Client: My target is acetolactate synthase from Roseobacteraceae, possibly a single domain: MSFVAAFAFTASFAVHPVIEVPSGQPLELYEVLVDEVGAEAWVRFRFLAPDISRLGGTVSFADAEGDLAYLCAQVALPYLSEFALSADVVAVTLLDRPVEFGQSDPDATQFIDVFRVTSGSCIWEGL

My starting nanobody is: QVQLQESGGGLVQPGGSLRLSCAASGLISSNHYTSWYRQAPGKERELVATTSGGGSTTQYADSVKGRFTISRDNAKNTVSLQMNSLKPEDTAVYYCNLKDFPNELLSEYWGQGTQVTVSS

This is the structural model for those sequences.
């Protein structure tokens, strides 16, 4: 009882909860970046998701599409509110391995989706 | 670089159908967005339809909902726009657009356009 309660106090406010996504795949928040693309503010949420790897992973983009939307709504929006960040667009990226933002890694698998943030909601519009 | 080639435009009577096709060549990430835009003379370019890299998520302009269908064939790197119940106000140059995210950075590509004319 005591350890579970202590973790709920410390882990529940954002930084390290286990992230459960619709596909059931394991993933963790790797990096959050604030960026500008054109005239718009982008906040990029980058997750490590080893099971999307094309070299042995079992999660395809079709399997993960719901995860990307879920992460926008359930991780990104609360993060923006907690840290008082404004974003026109949230980018959610799954990577099967650590990759420095903007660098090429031909062995890495990347799934990305972007959402317009409107009235506290993630809206997919295909940009 | 990515190159886009539209095809399937032409002259059609009101109520008719056309199928536009956009063939993509070059190095494209495994997931990217493909869209159709259109521009009528004297008007701004407007989004018509867009589809996600997997094809499971789509959006349509209100003016075309129920009449147009975007679809994707990833084996051929081709996106199509089936246009049914065409109206004179659908007359425009239709452009294929591709948004790719190589290394998470947005890259945007445009085709040269294909003319659609709906006239009796």
């Amino acid at each position: 009882m005591s350890f579970v309660a202590a973790f709920a106090f410390t882990a529940s406010f954002a930084v390290h909860p286990v992230i459960e996504v619709p596909s059931g795949q394991p993933l963790e928040l790797y990096e959050v970046l604030v960026d500008e693309v054109g005239a718009e503010a982008w906040v990029r949420f980058r997750f490590l998701a080893p099971d999307i790897s094309r070299l042995g992973g079992t999660v395809s983009f079709a399997d993960a599409e719901g995860d990307l939307a879920y992460l926008c709504a359930q991780v990104a929006l609360p993060y923006l509110s907690e840290f008082a960040l404004s974003a026109d667009v949230v980018a959610v990226t799954l990577l099967d391995r650590p990759v420095e933002f903007g660098q090429s890694d031909p062995d890495a698998t990347q799934f990305i989706d972007v959402f317009r943030v409107t009235s506290g909601s993630c809206i997919w519009e295909g940009l | 670089q990515v190159q886009l080639q539209e095809s399937g435009g032409g002259l059609v009577q009101p109520g008719g159908s056309l199928r536009l096709s956009c063939a993509a060549s070059g190095l494209i990430s495994s997931n990217h967005y493909t869209s159709w835009y259109r521009q009528a003379p004297g008007k701004e370019r407007e989004l018509v339809a867009t589809t996600s890299g997997g094809g499971s998520t789509t959006q349509y302009a209100d003016s075309v909902k129920g009449r147009f269908t975007i679809s994707r064939d990833n084996a051929k790197n081709t996106v199509s726009l089936q246009m049914n119940s065409l109206k004179p106000e659908d007359t425009a140059v239709y452009y294929c657009n591709l948004k790719d995210f190589p290394n998470e950075l947005l890259s945007e590509y445009w085709g040269q356009g294909t003319q659609v004319t709906v006239s009796s």

How does it sit?

Consultant: Structures and binding outcomes here are all computed, not measured. Numbering runs sequentially along each chain, without an antibody scheme.

In the binder's CDR1, Asn31 and Tyr33 hydrogen-bond to the target strand spanning Gln110 to Val114. CDR2 gathers around target Glu65 and Trp124. In CDR3, Glu104 forms a salt bridge with target Arg46, while binder Phe101 lies against target Trp42, Ile112, Val114 and Leu127.

Client: Does T58D give better affinity than the starting sequence?

Consultant: No, predicted affinity is poorer. Either side chain only grazes target Trp124, so the contacts don't explain the loss. The start remains the parent sequence, which changes only when a design improves on it.

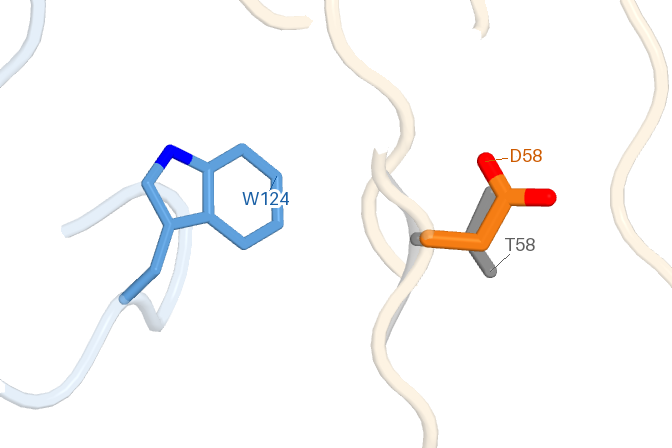
T58D beside target Trp124, with the old side chain gray, the new one orange and target residues blue. Only one of the repeated predictions is pictured each time, with dashes for its possible hydrogen bonds; the description keeps to bonds found in a majority of the models.

Client: I'm worried N31W/E104Y might wreck binding. Should I be?

Consultant: Yes, binding is predicted to worsen sharply, with no reliable pose. Binder Asn31 normally bonds to the backbone of target Gln110 and Ile112, and Glu104 pairs with target Arg46. Bulky aromatics may fit these polar sites badly, but their effects can't be separated.

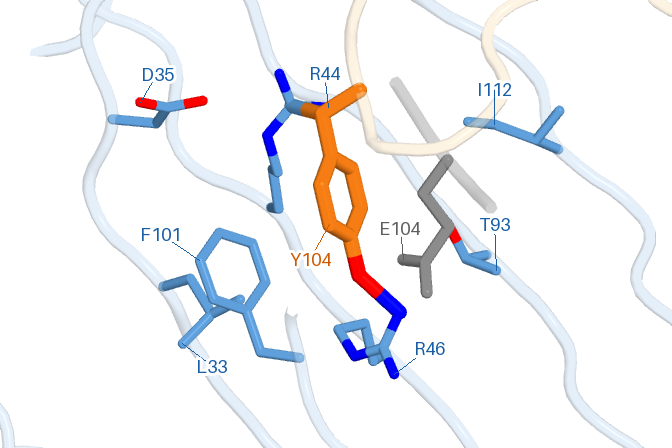
E104Y with target Arg44, Arg46, Thr93 and Phe101.

Client: Does E104P bind less or more avidly than the parent sequence?

Consultant: Far less avidly in the prediction, again without a trustworthy pose. Proline cannot reproduce glutamate's salt bridge to target Arg46 or hydrogen bond to Thr93, and it may also distort the loop.

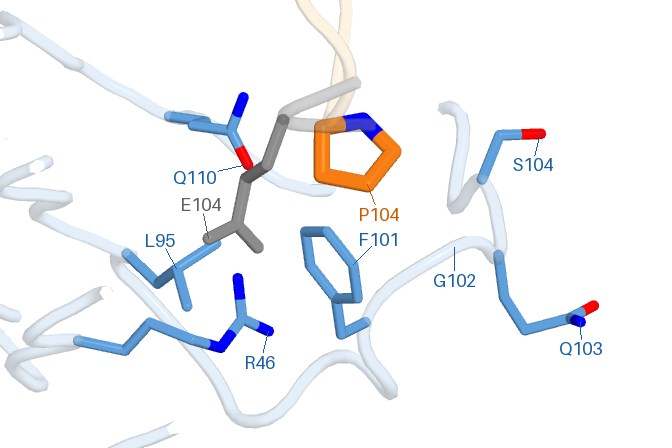
E104P with target Arg46, Phe101 and Gln110.

Client: Does S30R/T50Y weaken binding?

Consultant: Yes, predicted binding drops steeply. Binder Ser30 only brushes the target, whereas Arg30 brings positive charge near target Arg54. Tyr50 keeps threonine's contact with target Trp124, but binder Tyr33 loses its bond to target Val114. Repulsion, crowding or both could be responsible.

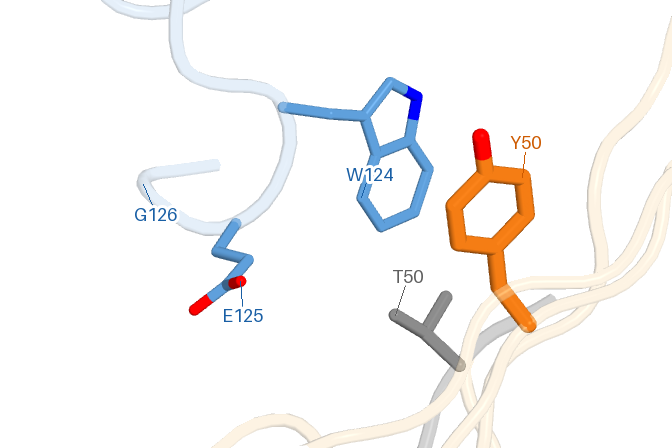
T50Y with target Trp124, Glu125 and Gly126.

Client: Will S30P let the binder engage the target more strongly?

Consultant: Yes, more strongly as modelled, so this becomes the parent sequence. Position 30 trades faint contact with target Gln110 and Phe111 for faint contact with Phe61. Binder Asn103 gains a bond to target Gly102's backbone and leaves Ser104. With so little direct contact, proline may help by stiffening CDR1.

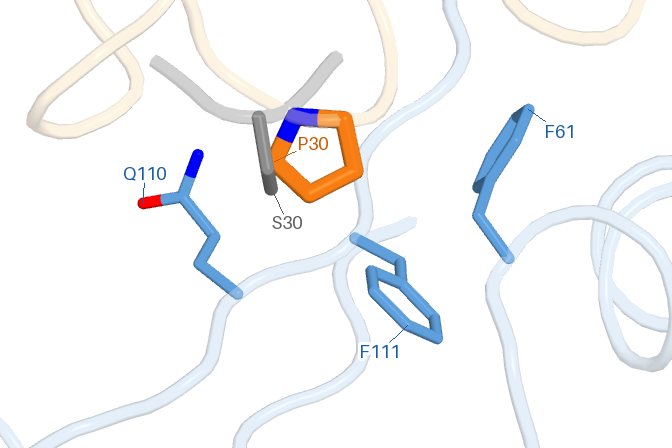
S30P with target Phe61, Gln110 and Phe111.

Client: Does F101H improve on the parent sequence's affinity?

Consultant: No, computed affinity is far poorer. Histidine keeps target Ile112, touches Trp42 and bonds to Leu127's backbone, but loses phenylalanine's packing against Val114 and Leu127. This greasy patch probably suits a polar ring poorly.

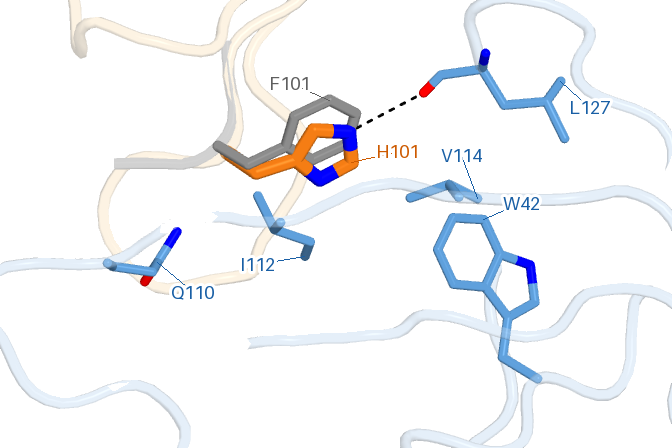
F101H with target Trp42, Ile112, Val114 and Leu127.

Client: Should I worry that S52R might wreck binding?

Consultant: No, it is predicted to leave binding about the same. Serine hydrogen-bonds to target Glu65; arginine forms salt bridges with both Glu65 and Asp113 and reaches Phe61. However, binder Ser56 loses its bond to target Glu65, and confining a long, charged side chain may offset the gains. Serine stays.

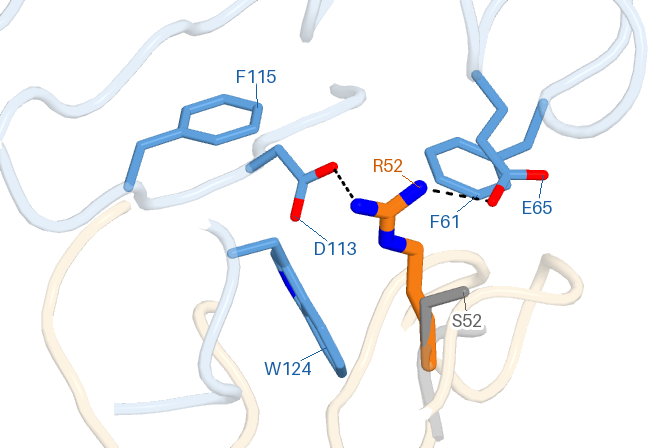
S52R with target Phe61, Glu65, Asp113 and Trp124.

Client: Would G53D bind less or more avidly?

Consultant: Less avidly, by prediction. Neither residue makes lasting target contact. Contacts shift elsewhere, with binder Ser52 and Gln59 losing interactions with target Trp124, so glycine may support CDR2's shape.

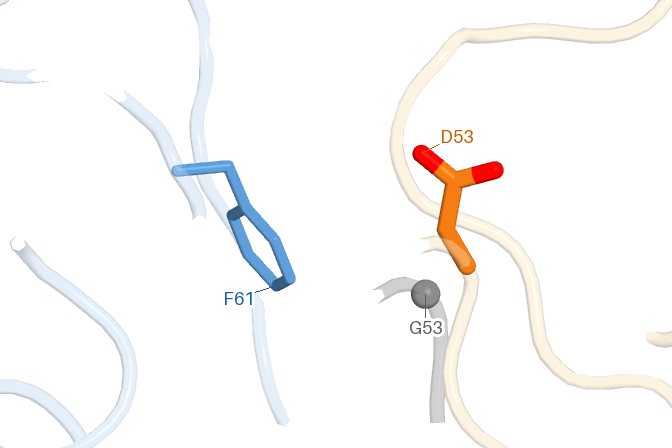
G53D with target Phe61.

Client: Does Y33L weaken binding?

Consultant: Yes, the predicted loss is large. Tyrosine hydrogen-bonds to target Asp113 and Val114's backbone while resting against Trp124, Gly126 and Leu127. Leucine retains only the Trp124 contact, suggesting that hydrophobic bulk alone is insufficient.

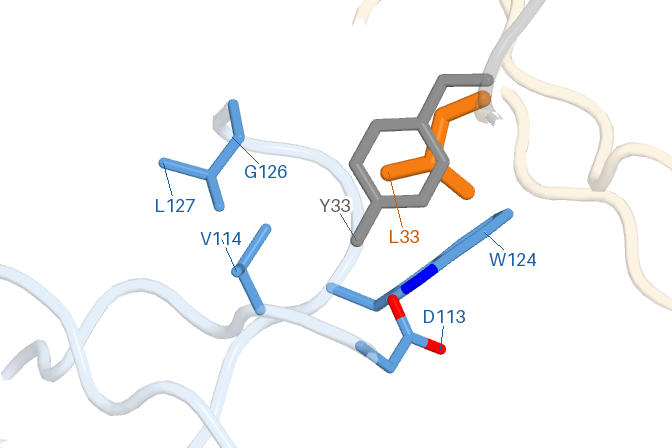
Y33L with target Asp113, Val114 and Trp124.

Client: Will G54Q make the binder engage more strongly?

Consultant: Yes, stronger binding is expected, and the replacement joins S30P in the parent sequence. Glutamine lies against target Phe61, which glycine scarcely reaches, and that added surface plausibly helps. Binder Asn31 shifts from target Phe61 toward Gln110 and Ile112, while binder Ser52 loses its bond to target Glu65.

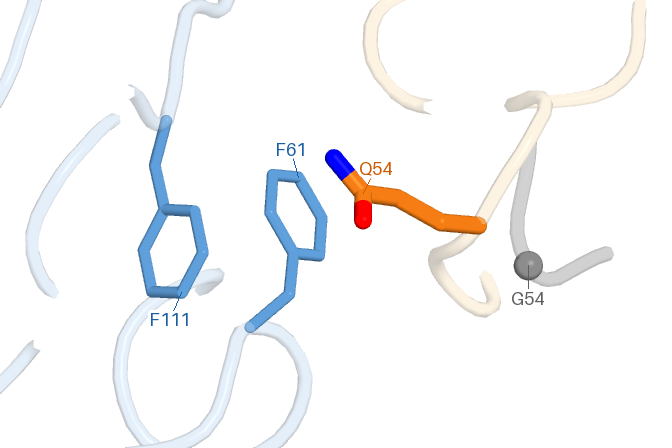
G54Q with target Phe61 and Phe111, the old binder laid onto the new pose.

Client: Does S52Q/Q59N give better affinity than the parent sequence?

Consultant: Yes, predicted affinity is better, and both replacements carry forward. Where serine now makes only glancing contact, binder Gln52 nestles against target Phe61 and Trp124 and hydrogen-bonds to Asp113. Binder Asn59 keeps glutamine's contact with target Trp124 and adds Glu125. Either replacement, or both, could supply the gain.

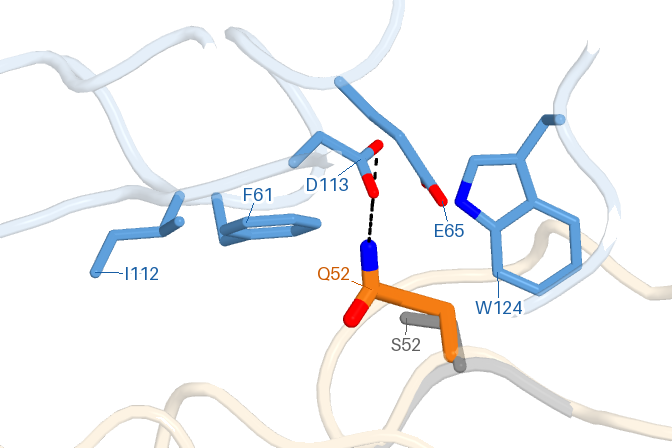
S52Q with target Phe61, Asp113 and Trp124.

Client: I'm worried Y33E could wreck binding. Should I be?

Consultant: Yes, binding is predicted to be much worse. Glutamate still touches target Trp124 and bonds to Leu127's backbone, but forfeits tyrosine's bonds to Asp113 and Val114. Its negative charge sits near Asp113, probably adding repulsion.

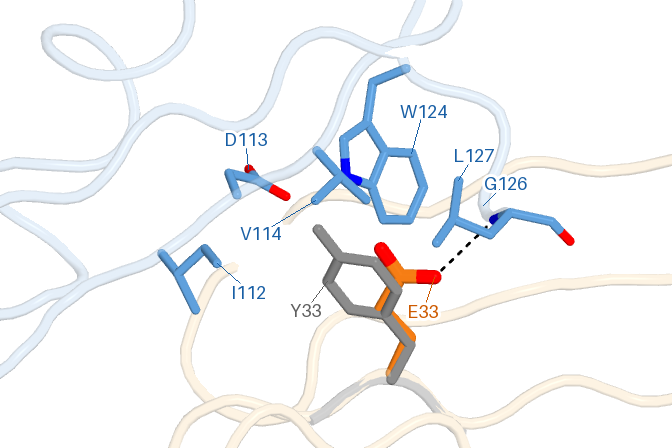
Y33E with target Asp113, Val114, Trp124 and Leu127.

Client: Can you tell me whether Q52W binds less or more avidly?

Consultant: Much less avidly, as modelled. Tryptophan keeps target Phe61 and Trp124 and adds Ile112, but loses glutamine's bond to Asp113. Since long, flexible arginine is tolerated in an earlier design, the trouble is probably rigid bulk or the missing polar contact.

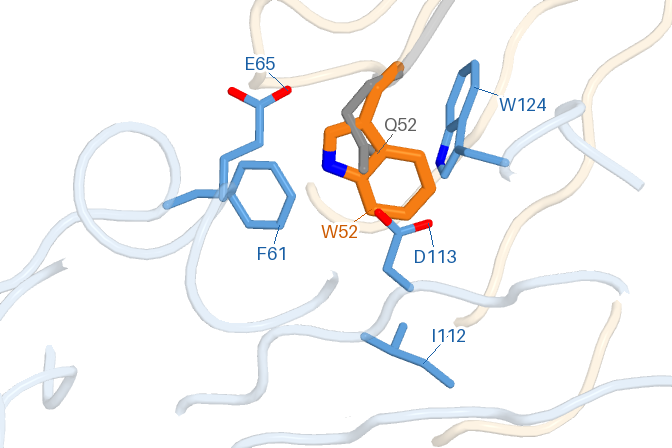
Q52W with target Phe61, Ile112, Asp113 and Trp124.

Client: Does Y33R/L106I weaken binding?

Consultant: Yes, the prediction says it does. Binder Arg33 forms a salt bridge with target Asp113 and keeps the Val114 bond, but loses tyrosine's contact with Gly126. Binder Ile106 gives up leucine's packing against target Leu127. Lost packing may outweigh the charge pairing, though neither replacement can be singled out.

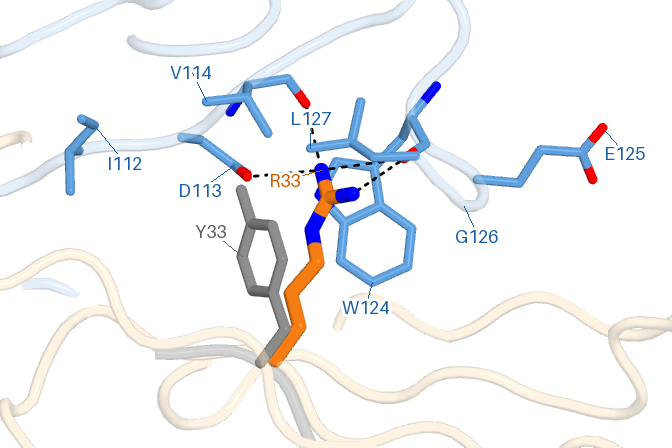
Y33R with target Asp113, Val114, Trp124 and Gly126.

Client: Will F101M let the binder engage more strongly?

Consultant: No, about as strongly in the prediction, so phenylalanine stays. Methionine rests on target Ile112 instead of Val114 and Leu127. Set beside histidine's result, this suggests nonpolar character matters more here than a ring.

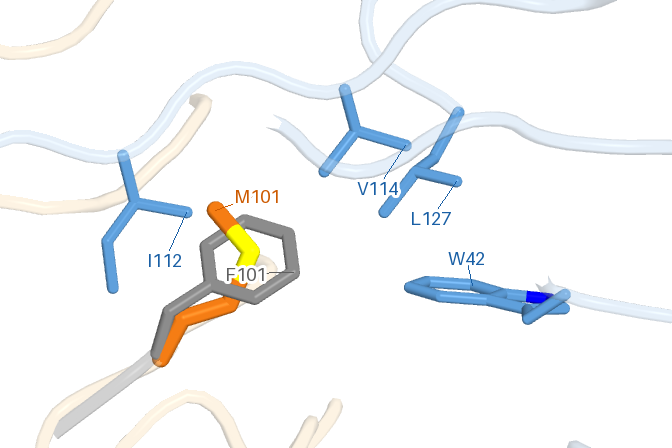
F101M with target Ile112, Val114 and Leu127.

Client: Does S56D give better affinity than the parent sequence?

Consultant: No, computed affinity is about equal, and serine stays. Aspartate loses the side-chain bond to target Glu65 and puts a like charge nearby. Its backbone bond to Glu65 survives, which may explain the tolerance.

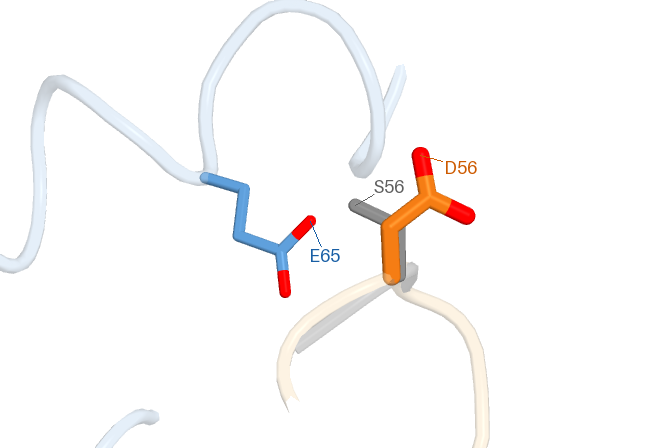
S56D with target Glu65.

Client: Which design is best overall?

Consultant: S30P/S52Q/G54Q/Q59N, which has a confidently modelled interface and is predicted to bind far better than the start: QVQLQESGGGLVQPGGSLRLSCAASGLISPNHYTSWYRQAPGKERELVATTQGQGSTTNYADSVKGRFTISRDNAKNTVSLQMNSLKPEDTAVYYCNLKDFPNELLSEYWGQGTQVTVSS

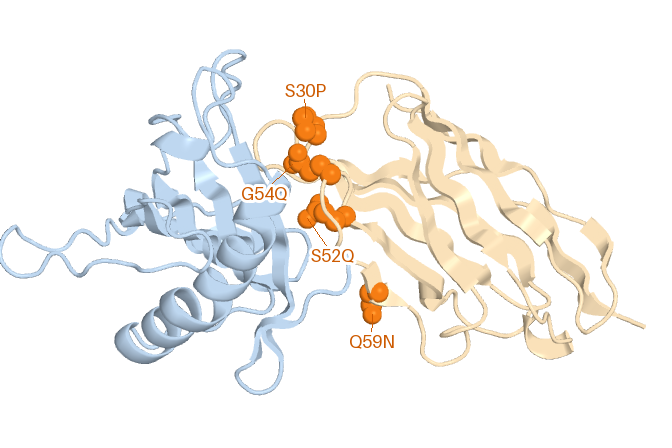
The final complex, with the target pale blue, the binder pale orange and side chains differing from the start as orange spheres.

Client: So what does this target want from a binder?

Consultant: The predictions favor tyrosine at binder position 33, combining hydrogen bonds to the target strand with packing against Trp124, and glutamate at 104, facing target Arg46. Binder position 101 prefers a nonpolar side chain, phenylalanine or methionine.

Around that core, they favor proline at 30, glutamine at 54 against target Phe61, and the binder pair Gln52 and Asn59 beside target Trp124. They argue against leucine or glutamate at 33, tryptophan at 52, aspartate at 53 or 58, histidine at 101 and proline at 104. Extra salt bridges do not guarantee better predicted binding.